The target is a TraR/DksA family transcriptional regulator from Gammaproteobacteria. Its binding site is mostly helical and combines a short hydrophobic stretch, partly in a loop, with many charged side chains.

Target sequence: MTLYEDIKRQLQAKQMELEQRLSRLKRDAVKPTSRDWSEQAQERENDEVVDALGNETLSELIKVQRALTRIDNEEYLFCSHCGQEIAPARLKVMPYTDLCIQCAEQLSG

Starting minibinder, 77 residues: SDRIDRAIRKIADLGMSYSEEDIEELYDALRIVVEEFPDDDEAQDLFDRYRDDRGDRGILERLRNAFARALERRERQ

Backbone model:
């Protein structure tokens, strides 16, 4: 019953999207049959590409899960660097951020 | 409005991770939001720069920061 319930629903939907994407990548990487050595070698190279895409998807999923955990722990509204409140408008545009605008600009610059 | 809200959600969704096929959808969402702040010189300048280099994630991050500031001002009024 907080102002960030809409944001939480958005993050939960993104979590489901990333979980489905990861599941599809893992399913496509597991091909039970190959007819010759050339196909097996190419499948192994494709497995490396799919593993890289899977790792990227997992990295993004971890960011979303961390944001959801911060919501559950009542930490979401506060900058992890300086402790000041993160503006609600910033969270709407960047729901996975844990930094206020000042810290984000200072640390990136 | 629903149009702006959908654009903001799209920016949030694609701003975390997007593919080449998402670039045009992200651009359209950014354009919708920037048009709501015609007097925000920073946002307008960053959008013009983004339009010229749609792969630049640094410009994209700065543009999203500018939108967050502009939206914050609007919500406080």
């Amino acid at each position: 019953m907080t102002l960030y319930e809409d944001i939480k629903r958005q993050l939960q939907a993104k979590q489901m999207e990333l979980e489905q994407r990861l599941s599809r990548l893992k399913r496509d990487a597991v091909k039970p049959t190959s007819r010759d050595w050339s196909e097996q070698a190419q499948e192994r190279e494709n497995d490396e590409v799919v593993d890289a895409l899977g790792n990227e998807t997992l990295s993004e999923l971890i960011k979303v899960q961390r944001a959801l955990t911060r919501i559950d722990n009542e930490e979401y509204l506060f900058c992890s660097h300086c402790g000041q409140e993160i503006a609600p408008a910033r969270l709407k545009v960047m729901p996975y951020t844990d930094l206020c605008i000042q810290c984000a600009e200072q640390l990136s610059g | 409005s629903d149009r702006i809200d959908r654009a903001i959600r799209k920016i949030a969704d694609l701003g975390m991770s997007y593919s080449e096929e998402d670039i045009e959808e992200l651009y359209d969402a950014l354009r919708i939001v920037v048009e709501e702040f015609p007097d925000d010189d920073e946002a307008q300048d960053l959008f013009d720069r983004y339009r010229d280099d749609r792969g630049d994630r640094g410009i994209l991050e700065r543009l999203r920061n500018a939108f967050a500031r502009a939206l914050e001002r609007r919500e406080r009024q």

All structures here are computed, and each verdict on binding comes from assessing a modelled interface, with nothing measured.

The target's hydrophobic stretch consists of V93, M94, P95 and Y96, which the starting binder meets with A12 in helix 1, M16 in the following loop and R64 in helix 4. Binder D13, R69 and E75 form salt bridges with target K14, E105 and K92, respectively. Each design is made from, and compared with, the best one so far, called the reference.

## Design 1: A12V and S17R

With A12V and S17R, predicted binding is weaker. In the reference, binder A12 rests against target V93 and P95, and binder S17 against target E60. The mutant cannot be placed reliably on the target, so its contacts are unknown. Both mutations add bulk at the interface, and either could be responsible.

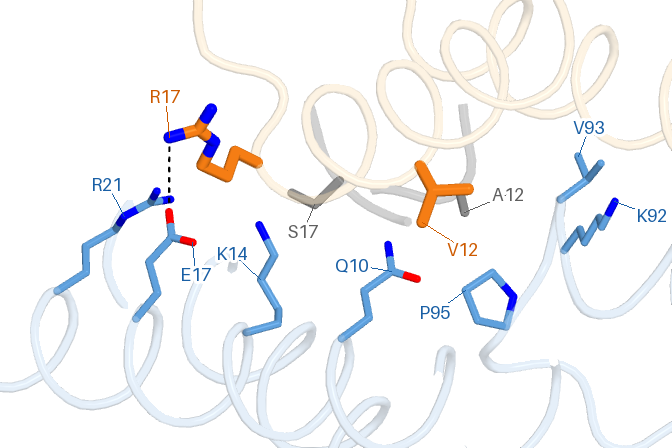
A12V and S17R near target K14, E17, V93 and P95, with old side chains in gray, new ones in orange and target residues in blue. Throughout, dashed lines are the polar contacts of just the one model drawn; the text counts only contacts that most of the models share.

## Design 2: I8V and M16L

I8V and M16L together leave predicted affinity about the same. In helix 1, valine keeps the isoleucine's contact with target K92 and also meets V93. In the loop, leucine stays against target Y96 but trades K14 for E60. These conservative swaps rearrange contacts without a net gain, and the starting design remains the reference.

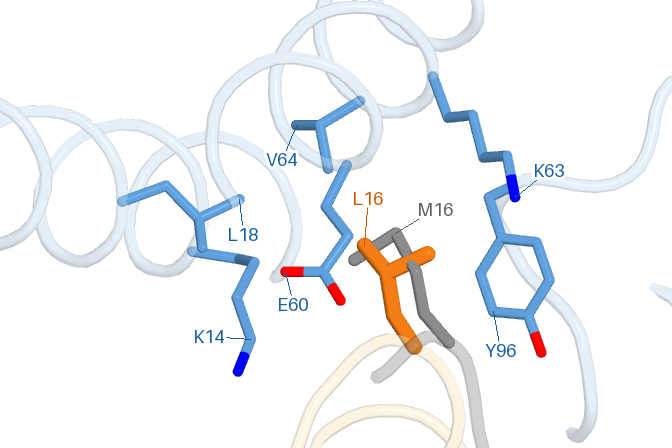
M16L among target K14, E60, K63 and Y96.

## Design 3: M16G

M16G is predicted to be harmless. Glycine only grazes target E60 and Y96, whereas methionine lies against K14 and Y96, and binder D13 loses its salt bridge to target K14. Binder S17, however, gains hydrogen bonds to target E60, so a more flexible loop may compensate for the missing side chain. The mutation is not kept.

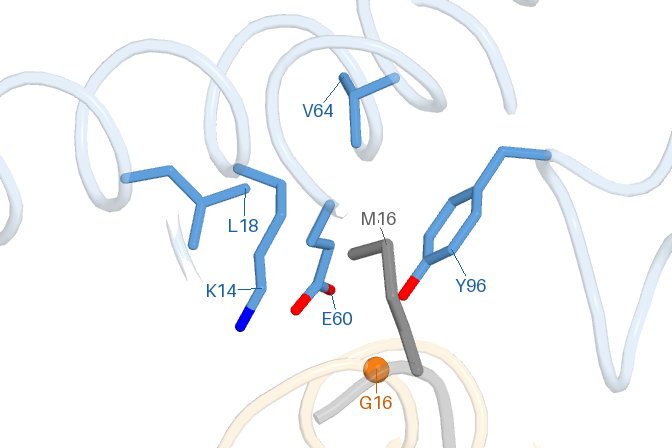
M16G beside target K14, E60 and Y96.

## Design 4: M16L and E72D

When M16L is paired with E72D, predicted affinity rises. Leucine again sits against target E60 and Y96, and binder S17 gains a hydrogen bond to that same E60. In helix 4, the shorter aspartate touches target A87 as glutamate does. The loop may be better seated, but M16L brings no gain alongside I8V, and neither mutation is tested alone. Both enter the new reference.

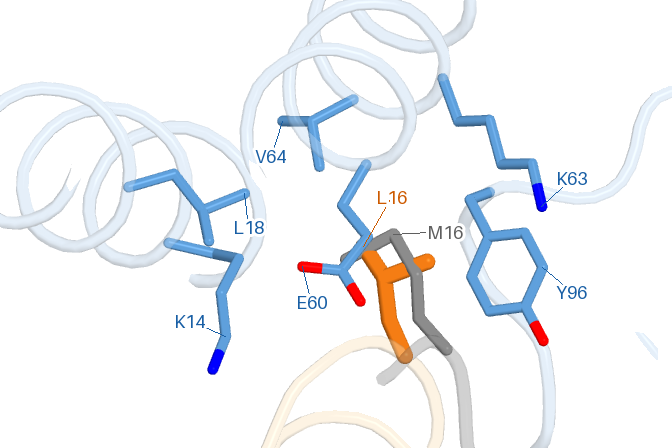
M16L with target K14, E60, K63 and Y96 around it.

## Design 5: L30M and R64M

L30M and R64M are predicted to improve binding. Binder position 30, in helix 2, has no lasting contact with the target before or after. At binder position 64, methionine gives up the arginine's hydrogen bond to target Y96 but stays on V93 and M94, while binder A68 now also reaches target V93. An uncharged side chain plausibly suits this hydrophobic patch better, although L30M could contribute through the binder's fold. Both are carried forward.

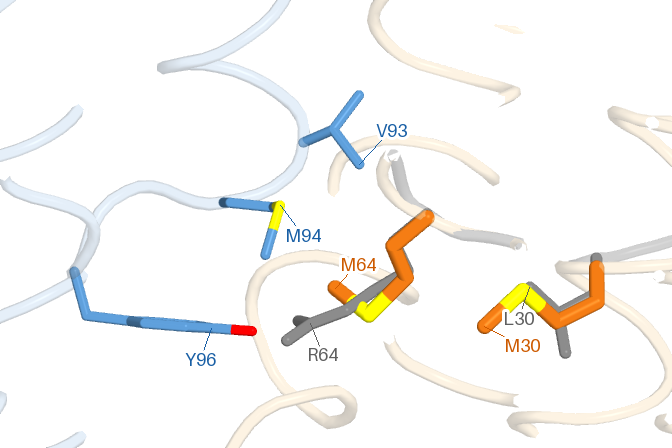
R64M and L30M, shown with target V93, M94 and Y96.

## Design 6: A12V and L16Q

With A12V and L16Q, predicted affinity is much lower. Valine retains target P95 but loses V93. Glutamine stays against target E60 and Y96 and adds hydrogen bonds to E60 and K63, while binder S17 loses its contacts with target K14 and E60. The new polar bonds evidently do not cover the cost, which could arise from either mutation. Neither is kept.

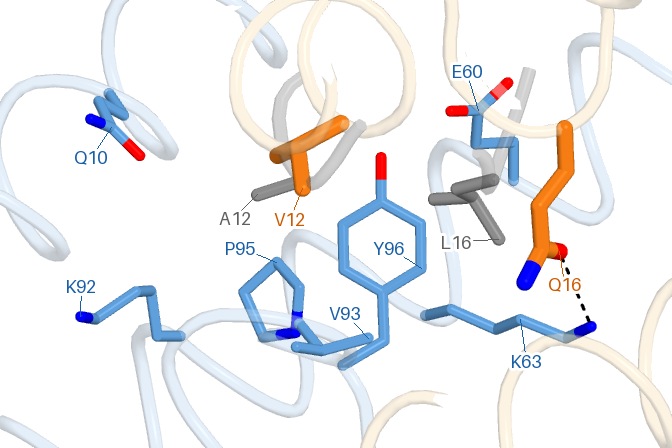
L16Q and A12V facing target E60, K63, V93, P95 and Y96.

## Design 7: A12P and N65Q

A12P and N65Q are predicted to impair binding severely. Proline touches target P95 but not V93, and binder I8 comes away from target K92 and V93. In helix 4, glutamine keeps target I101 and adds M94 but lacks the asparagine's hydrogen bond to R90. Proline cannot donate a backbone hydrogen bond and may distort helix 1, though its effect is not isolated here. The reference stands.

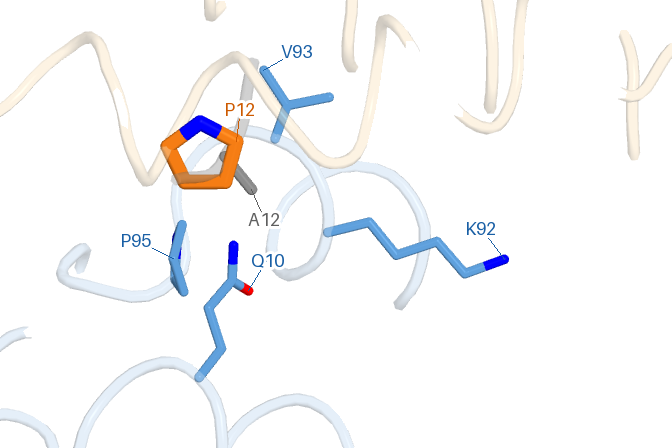
A12P next to target Q10, K92, V93 and P95.

## Design 8: A12V

With A12V alone, predicted affinity falls sharply. Valine touches target V93 and P95 just as alanine does, but the binder loses polar contacts nearby: the backbone hydrogen bond from R9 to target Q10, and both the D13 salt bridge and the S17 backbone hydrogen bond to target K14. The likely explanation is that the branched side chain needs more room and displaces helix 1. This mutation could account for much of the loss in design 6. Alanine stays.

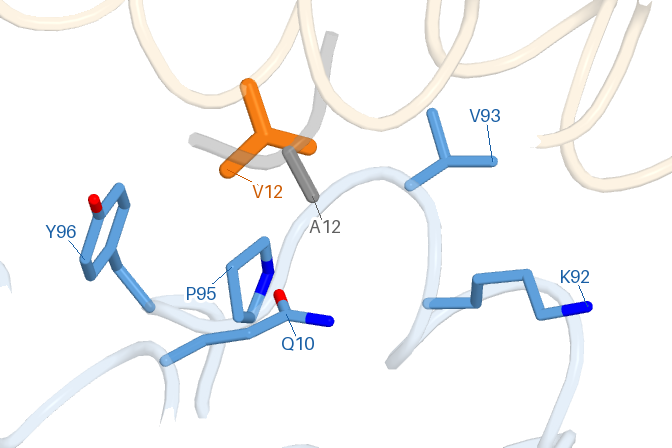
A12V against target K92, V93, P95 and Y96.

## Design 9: N65Y and D72Q

N65Y with D72Q makes predicted binding far weaker. Tyrosine lies on target M94 and A104, abandoning the asparagine's hydrogen bond to R90 and its contact with I101. Glutamine meets target A87, which the reference's aspartate only brushes. The aromatic ring may be too large here, but the removal of a negative charge could also matter. Both mutations are dropped.

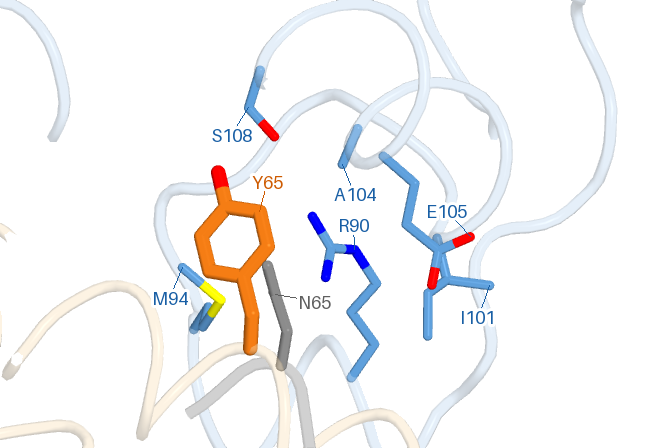
N65Y amid target R90, M94, I101 and A104.

## Design 10: I8D and L16F

The pair I8D and L16F is predicted to be very harmful. No dependable binding geometry emerges, so only the old contacts offer clues. Aspartate puts a charge where binder I8 covers target K92 and V93, and phenylalanine puts a rigid ring where binder L16 fits against target E60 and Y96. Either might disrupt the interface, and neither is retained.

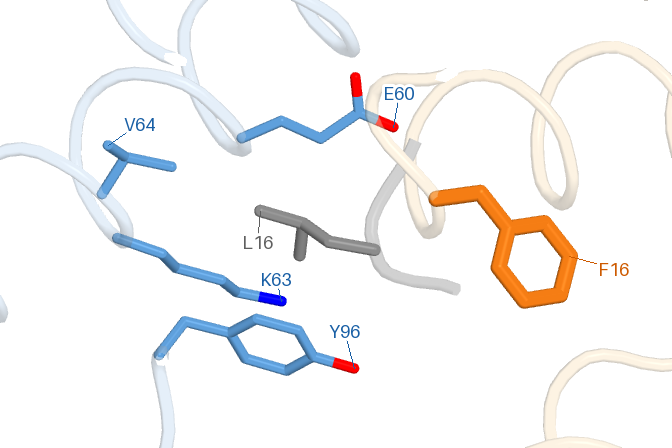
L16F overlaid on the reference's pose, near target E60, K63, V64 and Y96.

## Design 11: R9M and E61D

After R9M and E61D, predicted affinity is essentially unchanged. Binder position 9 keeps its backbone hydrogen bond to target Q10, which apparently does not require arginine. Binder position 61, in helix 4, loses only a marginal contact with target M94, and binder A12 slips off target V93. The reference is unaltered.

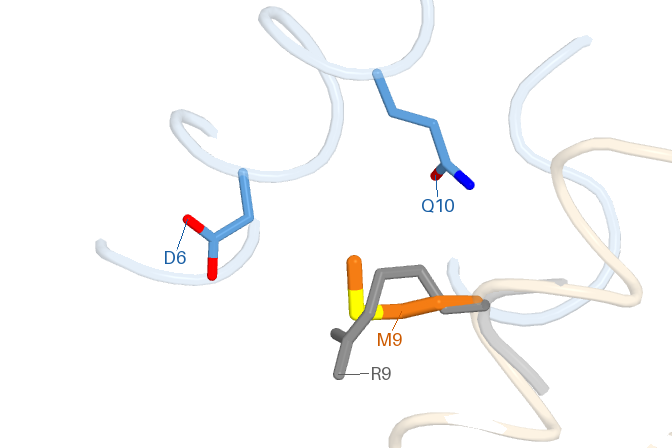
R9M alongside target D6 and Q10.

## Design 12: D13N

D13N has no appreciable effect on predicted binding. In helix 1, asparagine preserves the backbone hydrogen bond to target K14 but cannot form the salt bridge. It also removes a negative charge close to target E17. The lost attraction and the relieved repulsion may roughly cancel, and the reference keeps aspartate.

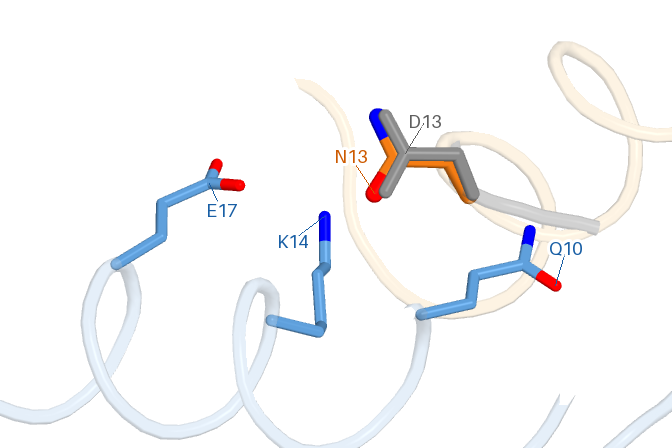
D13N near target Q10, K14 and E17.

## Design 13: A68V and E75R

A68V and E75R, both in helix 4, are predicted to be harmless as a pair. Valine extends the alanine's contacts with target R90 and V93 to A89 and I101. Arginine forfeits the salt bridge to target K92 and merely skims P88. Fuller packing may offset the charge reversal, or both changes may matter little. Neither is adopted.

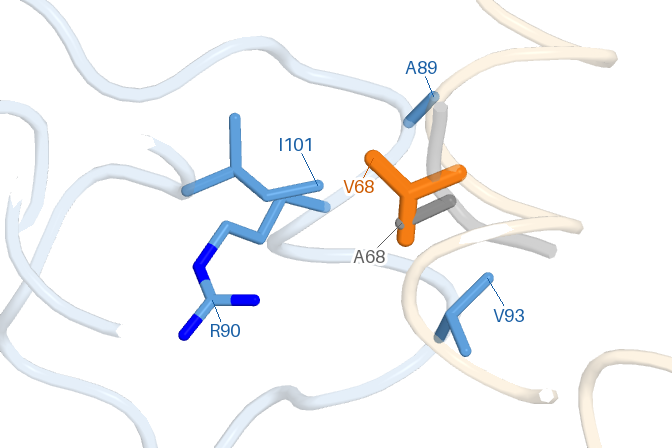
A68V surrounded by target A89, R90, V93 and I101.

## Design 14: L16E and D72E

With L16E and D72E, predicted affinity is lower. Binder E16 stays on target Y96 and forms a salt bridge with K63, while binder E72 reaches target A87. Binder S17, however, loses hydrogen bonds to target K14 and R21, and binder A12 loses target V93. A carboxylate near target E60 may unsettle the loop despite the new bridge. D72E also undoes a mutation from design 4, so the cause is uncertain. Both are discarded.

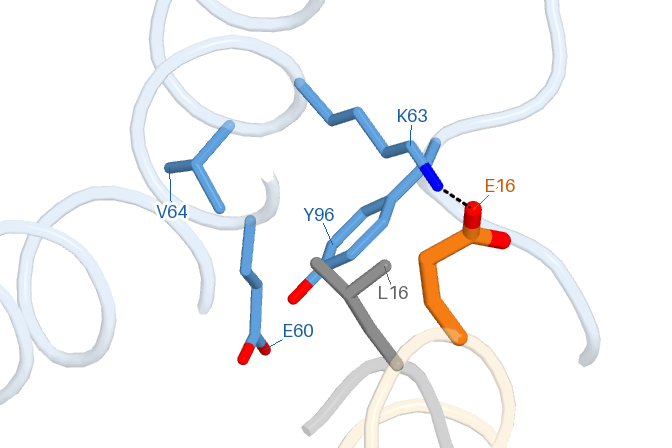
L16E beside target E60, K63 and Y96.

## Design 15: S19I

S19I is predicted to be helpful. The serine in the binder's loop hardly reaches target R21, whereas isoleucine rests against it, probably using the nonpolar part of the arginine side chain. Binder L16 gains contact with target K63, and binder Y18 with target E56. This broader packing appears to outweigh the loss of binder S17's hydrogen bonds to target K14 and R21, and of binder A12's contact with target V93. This design becomes the reference.

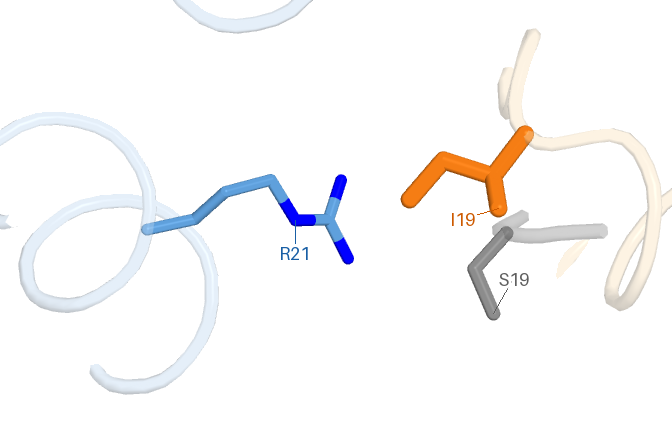
S19I next to target R21.

## Design 16: I8P and A12P

I8P and A12P leave predicted binding much weaker. In the reference, binder I8 contacts target K92 and V93, and binder A12 contacts target P95. The mutant has no trustworthy placement to compare with this. Two prolines a turn apart probably break helix 1, and they are not carried forward.

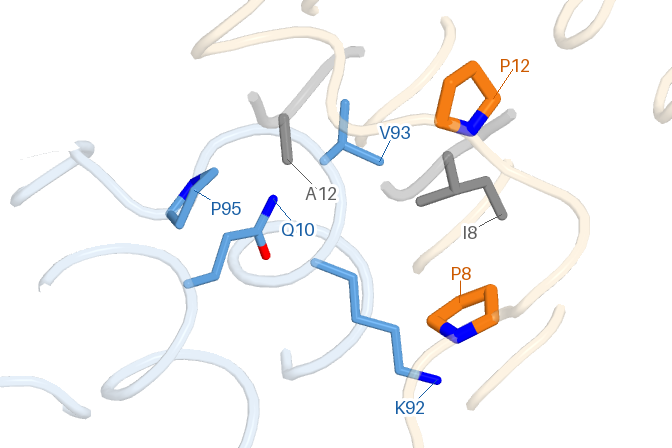
A12P and I8P superimposed on the reference's pose, by target K92, V93 and P95.

## Design 17: Y18T and N65I

With Y18T and N65I, predicted affinity holds steady. In the loop, threonine maintains contact with target E56 and adds a hydrogen bond to it. Isoleucine leaves target R90 and I101 for A104 and E105, while binder A68 picks up target I101. The hydrogen bond to target R90 thus seems dispensable in this combination, so its loss alone may not explain designs 7 and 9. The reference does not change.

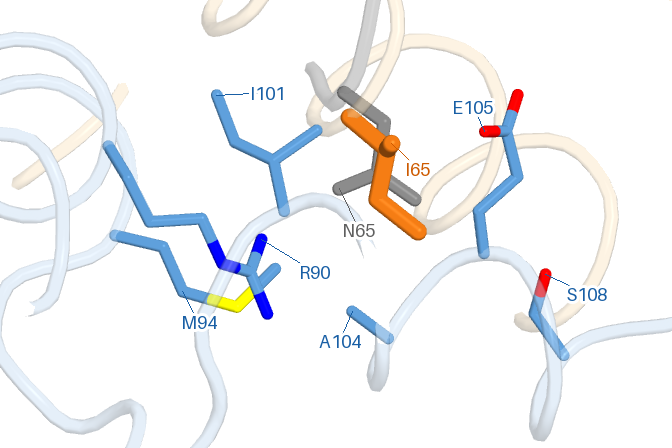
N65I among target R90, I101, A104 and E105.

## Design 18: R69W

R69W is predicted to impair binding. Tryptophan keeps this helix 4 position against target I101 but cannot replace the salt bridge to E105. Farther away, binder L16 and Y18 lose target K63 and E56, respectively. The charge pair probably matters, and the bulky ring may also shift the binder. Arginine is retained.

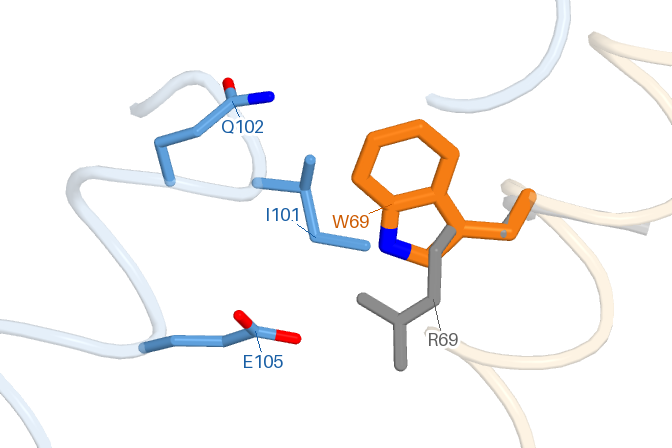
R69W facing target I101, Q102 and E105.

## Design 19: G15V

With G15V, predicted affinity falls. At the end of helix 1, valine presses on target Y96, which glycine scarcely meets. Binder L16, Y18 and I19 meanwhile lose their respective contacts with target K63, E56 and R21. The added bulk seems to gain one local contact at the price of lifting the loop away, and glycine stays.

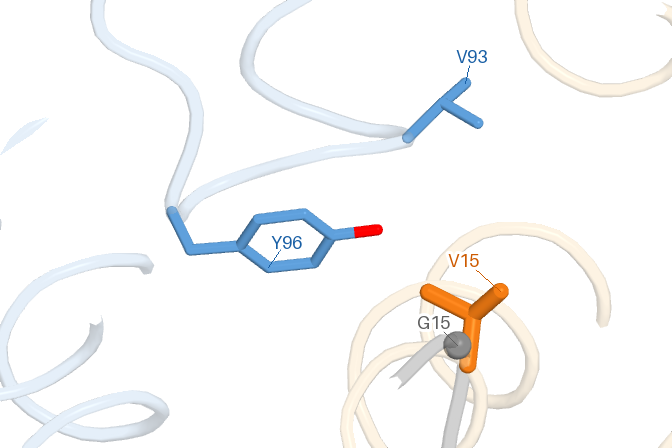
G15V close to target V93 and Y96.

## What the target wants from a binder

The best design overall is design 15, which carries M16L, S19I, L30M, R64M and E72D. Its predicted binding is far stronger than that of the starting design, and its interface is modelled with confidence.

Final sequence: SDRIDRAIRKIADLGLSYIEEDIEELYDAMRIVVEEFPDDDEAQDLFDRYRDDRGDRGILERLMNAFARALDRRERQ

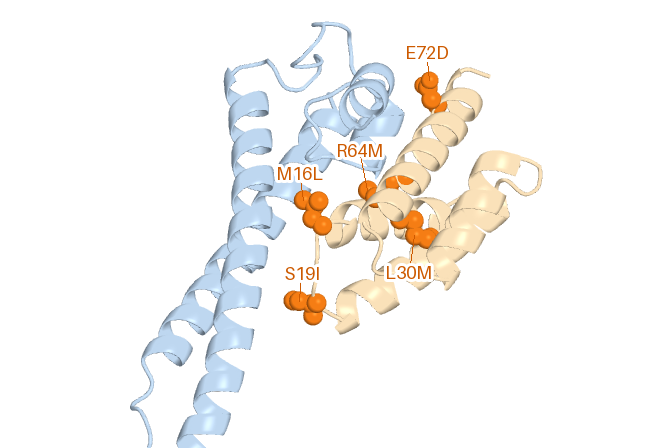
The whole final complex, with the target in pale blue, the binder in pale orange and side chains that differ from the start as orange spheres.

The predictions favor nonpolar side chains of moderate size along target K92 to Y96, supplied by binder I8, L16 and M64, with small residues where helix 1 comes close, at binder A12 and G15. They also favor a hydrophobic side chain at binder position 19, against target R21. Single mutations support the choices at positions 12, 15 and 19, while the preferences for I8, L16, M30, M64 and D72 rest on paired changes.

Among the binder's charged residues, R69 has the clearest support, opposite target E105. Binder positions 9, 13, 18, 61, 68 and 75 accept the substitutions tried, mostly in pairs, without a predicted gain. Position 65 accommodates asparagine or isoleucine, while glutamine and tyrosine appear there only in designs with much lower predicted affinity.

The predictions argue against valine at binder position 12 or 15 and tryptophan at 69. Less directly, they disfavor proline in helix 1, aspartate at position 8, and glutamine, glutamate or phenylalanine at 16. A new local contact is no guarantee of higher predicted affinity, so each mutation is best judged by whether helix 1, the loop and helix 4 all stay seated on the target.